The target is an Ada DNA repair metal-binding domain-containing protein from Bacteroidota.

Target sequence: MINHKDMGSNSEERRKVIIPLIRKGYITLAGYKKGKIYGLLTCSSGKRMEVENRVFFKNEAEATTNGYRPCGHCMKDKYEHWKREHTSKITR

Starting nanobody, numbered sequentially along the chain: QVQLVESGGGLVQAGGSLRLSCAASGSRISDYAIGWYRQAPGKQRELVAAILSDGSIFYADSVKGRFTLSRDNAKNTVYLQMNSLKPEDTAVYYCNVIYLGNYWGQGTQVTVSS

Structure prediction before any mutation:
Amino acid sequence: MINHKDMGSNSEERRKVIIPLIRKGYITLAGYKKGKIYGLLTCSSGKRMEVENRVFFKNEAEATTNGYRPCGHCMKDKYEHWKREHTSKITR
Amino acid sequence: QVQLVESGGGLVQAGGSLRLSCAASGSRISDYAIGWYRQAPGKQRELVAAILSDGSIFYADSVKGRFTLSRDNAKNTVYLQMNSLKPEDTAVYYCNVIYLGNYWGQGTQVTVSS
């Protein structure tokens, strides 16, 4: 798990490291640390995240091992599966 | 699993040099993206240099031209050569696999006196 804040002191320095990591496959997913939610790098919901709360993952196995759940916006099918396994709600 | 140990820190006068070592065991260091980070008292930890598995190298603007990162695959070690050291380089220096931001070793202290 990569902490975004550790990758540079400003947005430009962080971009210089993060973009090559994405291109080379070290990063495929982003995460919201406070909410324990992971999603696609292209997810619009992730764009408002503070740098202190943004993390990156190599893959879903890493994200789920760290206790993150799929984003309900950009990973809806996976989120609905996750929600069924983690709720006691009865649907009729 | 790869294990990393930092060494080579110390006390040095401004303008001096140190070479930090990041020795790996349990796996080949060349299979990993390795970063050197530093943390001064009361400040956030920051990346100063990184080497990717393909040999691509990044430097933070504050150390460009003064620090040189290298990898010796035969010794399973990444080195940070720090030249023209300044008092503002004083920090604990850590090496880590870039995607392991949850775990940090003890680091190696670098103190630059004027």

All structures and effects on binding described here are computed predictions, and none has been confirmed by experiment.

## Variant 1: L52K and Y99S

Applied to the parent (the best design so far, here the starting nanobody), L52K in CDR2 and Y99S in CDR3 are predicted to disfavor binding. The changes trade two large, mostly nonpolar side chains for a charged one and a small polar one. Neither design has a reliable placement on the target, so no contact explains the loss.

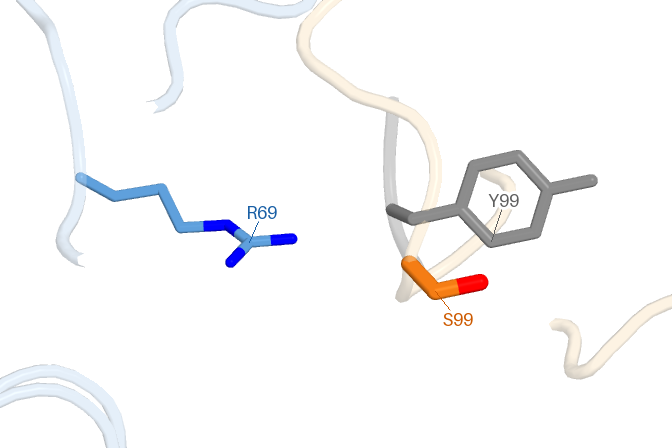
Y99S near target R69, with the old binder laid onto the new pose, the old side chain in gray, the new one in orange and target residues in blue. In every panel, a dashed line is a polar contact in that particular model; the text counts only contacts that most of the models share.

## Variant 2: A33T, L52V and I98W

The variant with A33T in CDR1, L52V in CDR2 and I98W in CDR3 is predicted to bind less tightly than the parent. Positions 33 and 52 become beta-branched and position 98 gains a bulky ring, but the binding mode stays uncertain and the effects cannot be separated.

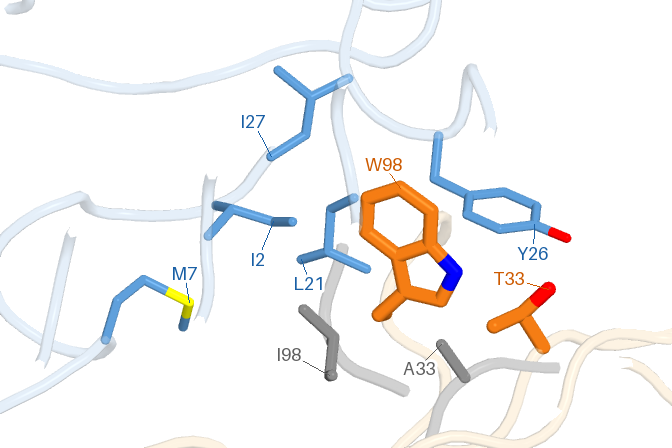
I98W and A33T with target I2, M7, L21, Y26 and I27.

## Variant 3: S56E, I98F and N102D

The computed effect of S56E in CDR2, with I98F and N102D in CDR3, is detrimental. Added negative charge could suit a lysine-rich target, but no dependable pose emerges to show such a pairing.

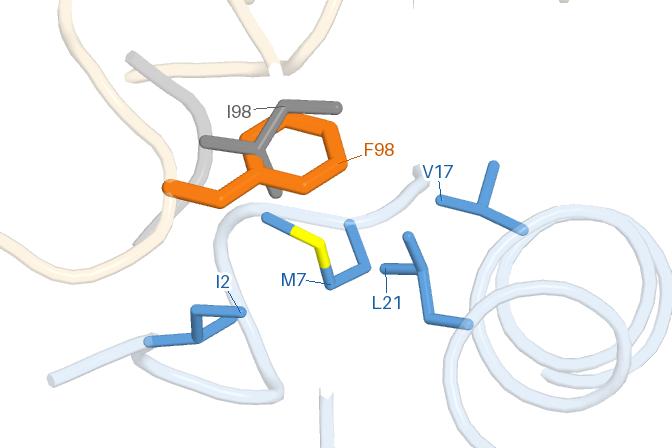
I98F with target I2, M7, V17 and L21.

## Variant 4: I98M

I98M alone is expected to weaken the complex. Methionine keeps this CDR3 position hydrophobic while replacing a branched side chain with a longer, flexible one. With both poses uncertain, the cause is unknown.

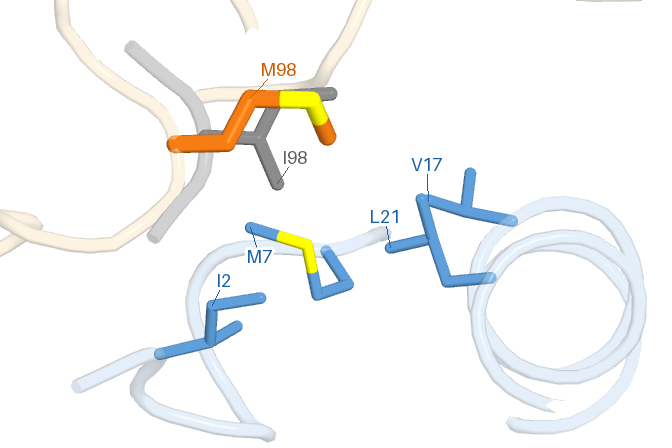
I98M with target I2, M7, V17 and L21.

## Variant 5: A33T, S53Q and Y99F

Modeling suggests that with A33T, S53Q and Y99F, one change in each CDR, the binder loses affinity. The first two enlarge small residues and the third removes a hydroxyl. Again there is no settled interface to interpret.

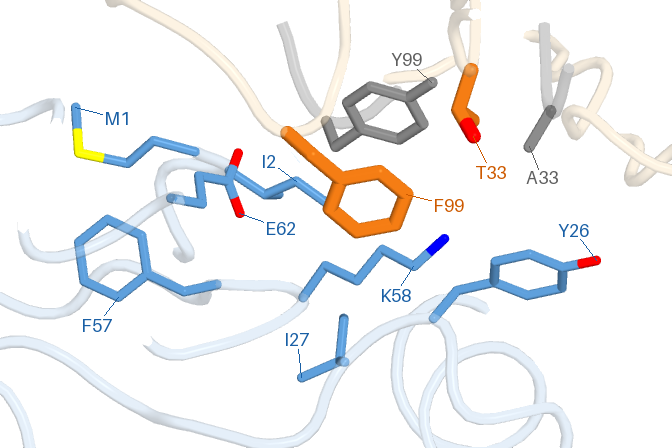
Y99F and A33T with target M1, I2, Y26, I27, F57, K58 and E62.

## Variant 6: D54N

The D54N variant shows poorer predicted binding. The change removes a negative charge from CDR2 while preserving shape. That charge may matter, although neither design is placed well enough to identify a partner. The starting nanobody remains the parent.

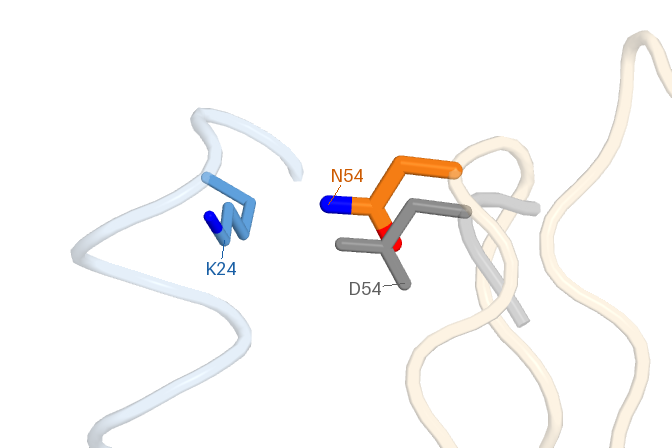
D54N with target K24.

## Variant 7: A33L and I57T

Together, A33L in CDR1 and I57T in CDR2 are predicted to favor binding. A well-defined pose replaces the uncertain one, and in it binder L33 packs against Y26, in a loop of the target. Binder T57 has no consistent contact with the target.

Leucine plausibly reaches an aromatic surface that alanine is too short to cover. An indirect contribution from T57 is also possible, so the gain belongs to the pair. Both changes are carried forward.

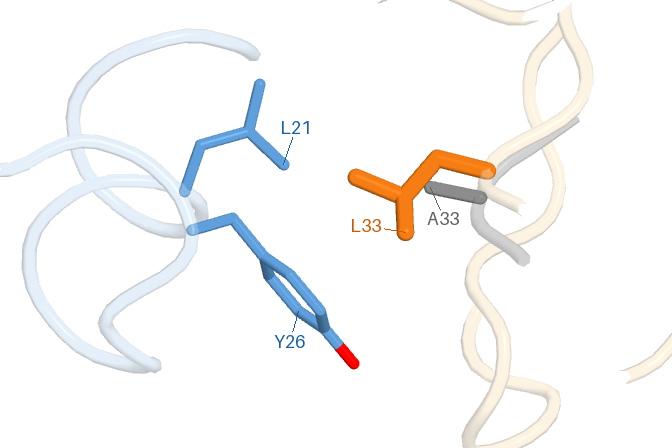
A33L with target L21 and Y26.

## Variant 8: L52R, Y99W and G101D

The variant combining L52R, Y99W and G101D is predicted to bind far less tightly than the parent, and it loses the defined pose.

In the parent, binder L52 lies against target L21, K24 and Y26. Binder Y99 packs against target I2, Y26 and K58 and hydrogen-bonds to the backbone of Y26. The backbones of binder Y99 and G101 both pair with that of target M1, and the G101 backbone also bonds to N3, fastening CDR3 to the target's N-terminal strand.

Each change could disturb this arrangement. Arginine brings positive charge to a largely nonpolar patch beside a lysine, tryptophan lacks the tyrosine hydroxyl, and aspartate adds a side chain where the backbones approach closely.

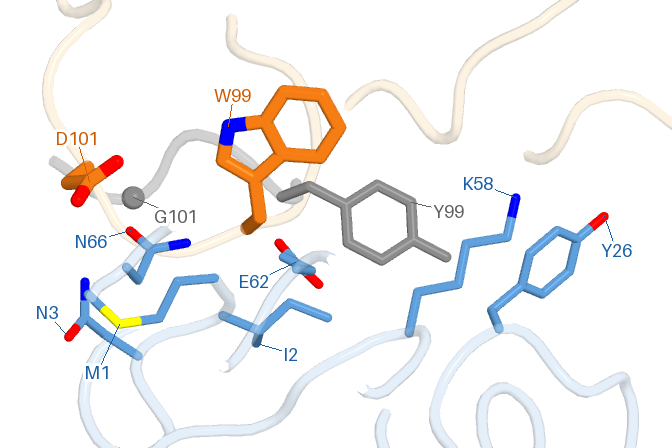
Y99W and G101D, with the variant laid onto the parent's pose, beside target M1, I2, N3, Y26, K58, E62 and N66.

## Variant 9: I98M

The modeled effect of I98M on the present parent is strongly favorable. Binder residue 98 packs against target I2 and M7 both before and after the change. Since the partners are the same, the gain may come from fit, with flexible methionine settling between these nonpolar side chains more comfortably than isoleucine.

The same change is unfavorable in variant 4, which lacks L33 and T57. Its predicted benefit thus depends on context, perhaps requiring an established pose. M98 is carried forward.

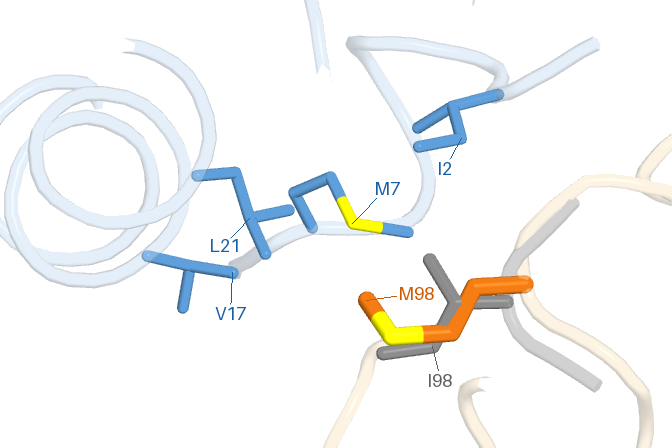
I98M with target I2, M7, V17 and L21.

## Variant 10: L33A, S56G and M98I

L33A, S56G and M98I together are expected to weaken the complex greatly. In the parent, binder L33 rests on target Y26, M98 lies against I2 and M7, and S56 only grazes K24. The variant has no reliable pose.

Reversing the favorable methionine change probably accounts for part of the loss, and shortening residue 33 or loosening CDR2 with glycine may add to it. T57, which is still present, does not hold the pose in this setting.

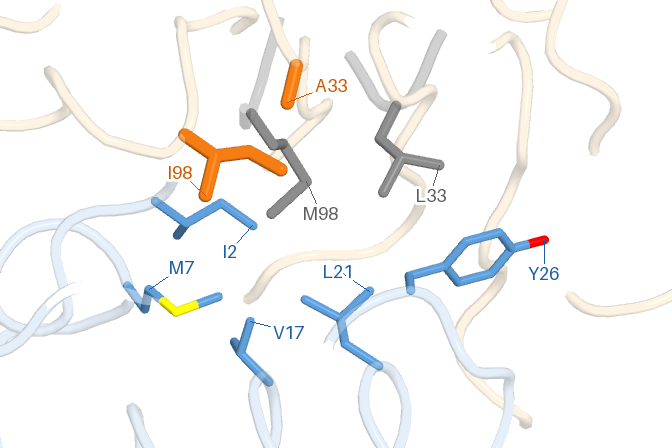
M98I and L33A with target I2, M7, V17, L21 and Y26.

## Variant 11: D54Y and S56A

Modeling suggests that with D54Y and S56A in CDR2, the binder loses much of its affinity. In the parent, binder D54 forms a salt bridge with K24, on a target helix, and S56 brushes the same lysine. The changes remove both the carboxylate and the nearby serine hydroxyl, and the pose becomes uncertain. Loss of the charge pair is a likely cause, though this variant does not isolate it.

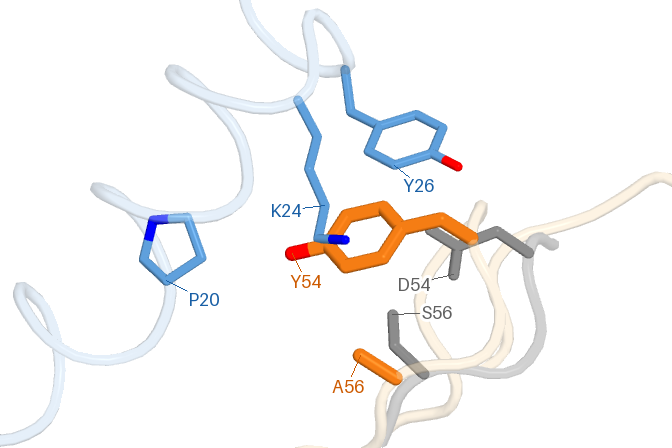
D54Y and S56A, with the variant laid onto the parent's pose, beside target P20, K24 and Y26.

## Variant 12: S53A, L100V and N102L

The variant carrying S53A, L100V and N102L shows much poorer predicted binding. The parent's S53 hydrogen-bonds to target Y26, its L100 scarcely reaches M1, and its N102 lightly contacts target M1, N3, K33 and N66.

No clear pose survives the changes. Alanine cannot make the side-chain hydrogen bond, and leucine at 102 would face mostly polar neighbors, so either could contribute alongside the shortening of residue 100.

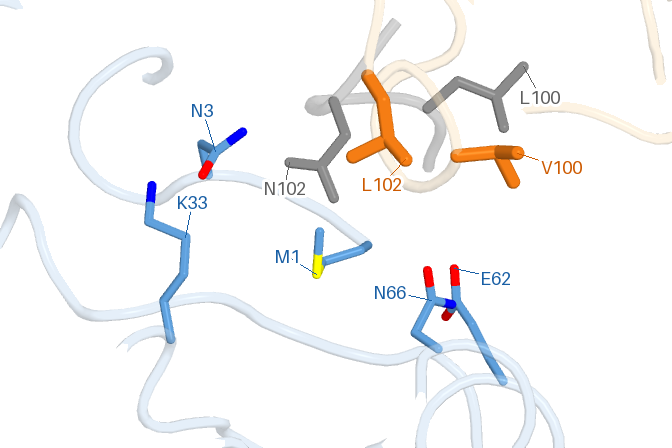
L100V and N102L with target M1, N3, K33, E62 and N66.

## Variant 13: L33M, S53E and Y99I

Applied to the parent, L33M, S53E and Y99I are predicted to disfavor binding strongly. All three original residues engage target Y26: L33 by packing, S53 by a hydrogen bond and Y99 by a hydrogen bond to its backbone. Y99 also packs against target I2 and K58 and pairs with the M1 backbone.

The variant cannot be placed with confidence. Altering the shape and hydrogen bonding of several partners of Y26 at once probably unsettles this part of the site.

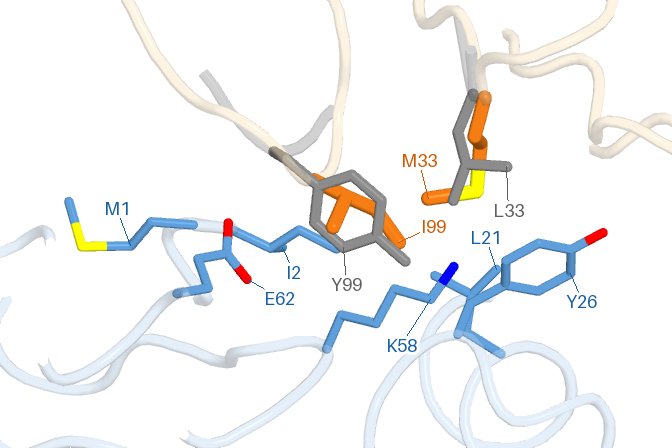
Y99I and L33M with target M1, I2, L21, Y26, K58 and E62.

## Variant 14: N102D

The N102D variant is predicted to bind far less tightly than the parent. Locally the change looks attractive, since the glancing contacts of asparagine give way to a hydrogen bond with target N3 and a salt bridge with target K33. Elsewhere, framework D61 of the binder stops packing against target E13.

These contacts do not explain so large a loss, and they show that a new salt bridge need not improve a design. The parent remains that of variant 9.

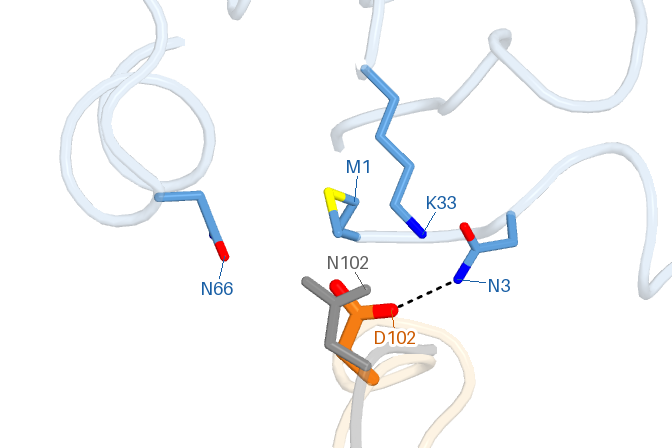
N102D with target M1, N3, K33 and N66.

## Variant 15: S53T, L100R and N102D

The computed effect of combining S53T, L100R and N102D is favorable. Binder T53 keeps the hydrogen bond to target Y26, and R100, like the leucine it replaces, only skims target M1. Binder D102 again bonds to target N3 and pairs with K33, while S56 gains a hydrogen bond to target K24.

Because N102D alone is strongly unfavorable, one or both companion changes must alter the balance. Threonine may steady CDR2, or arginine may offset the charge added to CDR3. All three are carried forward.

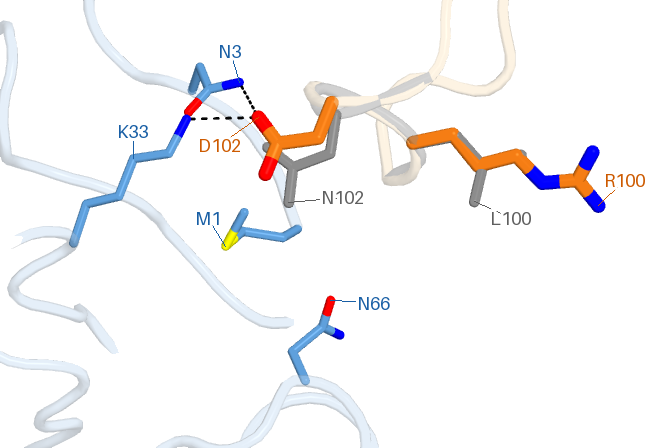
N102D and L100R with target M1, N3, K33 and N66.

## Variant 16: L52I, T53I and D102E

L52I, T53I and D102E are together expected to weaken the complex. Binder I52 still contacts target K24 and Y26 but no longer L21, and I53 packs against Y26 in place of hydrogen-bonding to it. Binder E102 retains the bonds to target N3 and K33 and adds packing against M1, while binder D61 gains a backbone-mediated hydrogen bond to target E13.

The losses fall in CDR2, which suggests that leucine's reach and threonine's hydroxyl outweigh the gains elsewhere. The parent is kept.

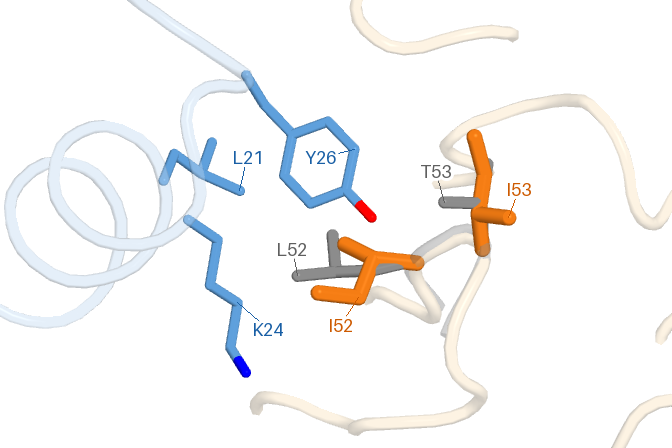
L52I and T53I with target L21, K24 and Y26.

## Variant 17: R100A

Modeling suggests that with R100A the binder loses affinity. Arginine and alanine both make only marginal contact with target M1, yet more distant interactions disappear: the salt bridge from binder framework R45 to target D6 and the hydrogen bond from binder S56 to target K24.

This single change shows that R100 contributes to the prediction. It probably acts indirectly, through charge balance or the conformation of CDR3, and it stays in the parent.

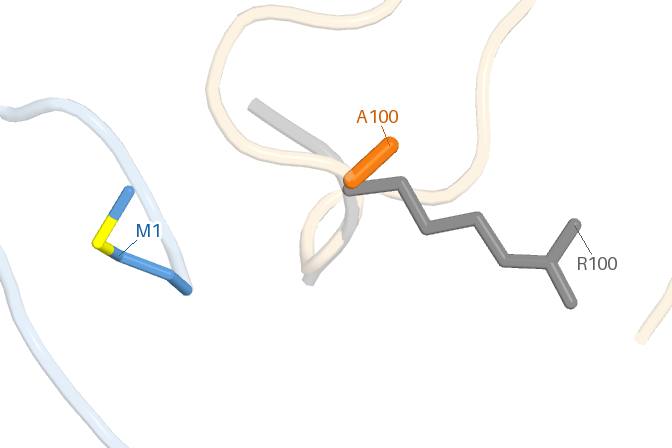
R100A with target M1.

## Variant 18: Y99L, R100Y and D102S

The variant with Y99L, R100Y and D102S in CDR3 shows poorer predicted binding. Binder L99 packs against target I2, Y26, I27 and E62 but lacks the tyrosine's hydrogen bonds to the M1 and Y26 backbones. Binder Y100 gains packing against target K58 and E62, a hydrogen bond to N59 and a backbone-mediated one to E62. S102 keeps no stable contact, giving up target N3 and K33.

Binder G101 also loses its bonds to target M1 and N3, and L52 leaves K24, although D61 gains a backbone-mediated bond to E13. CDR3 appears to trade its hold on the N-terminal strand for other contacts that do not make up the loss.

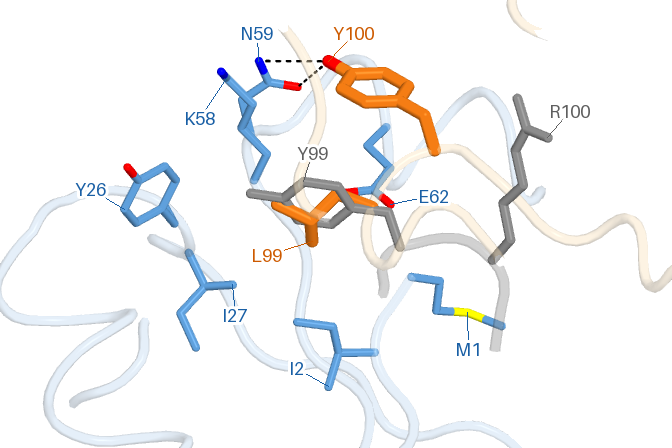
Y99L and R100Y with target M1, I2, Y26, I27, K58, N59 and E62.

## The final design

The best design is variant 15, which carries A33L, S53T, I57T, I98M, L100R and N102D. It has a well-defined modeled interface and is predicted to bind far better than the starting nanobody.

Final sequence: QVQLVESGGGLVQAGGSLRLSCAASGSRISDYLIGWYRQAPGKQRELVAAILTDGSTFYADSVKGRFTLSRDNAKNTVYLQMNSLKPEDTAVYYCNVMYRGDYWGQGTQVTVSS

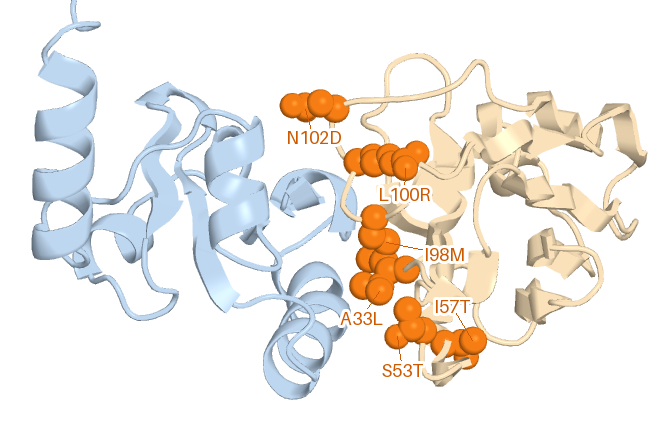
The whole final complex, with the target in pale blue, the binder in pale orange and the side chains that differ from the start as orange spheres.

## What the target asks of a binder

The predictions favor a binder that holds both the target's N-terminal strand and the region around Y26. At the strand, they favor methionine at binder position 98 against target I2 and M7, with Y99 and G101 pairing their backbones with M1. Around target Y26 and the neighboring L21 and K24, they favor leucines at binder positions 33 and 52, a small hydroxyl side chain at 53, and D54 and S56 to engage the lysine. Many of these preferences are inferred from combined changes.

Aspartate at binder position 102 meets target N3 and K33 but is favored only in the company of T53 and R100. Further support comes from binder Y37 and L47 against target M7, L47 against V17 and the D6 backbone, and F58 against P20. Binder R45 and D61 form salt bridges with target D6 and K16, although D61 also lies near the like-charged E13. None of these supporting binder positions is varied here.

The predictions argue against removing polar partners of target K24 and Y26, replacing binder Y99 or G101, trimming R100 because it seems idle, or adding charge at 102 on its own. They favor keeping the backbone pairing and nonpolar packing intact, and judging each new contact by its effect on the whole interface.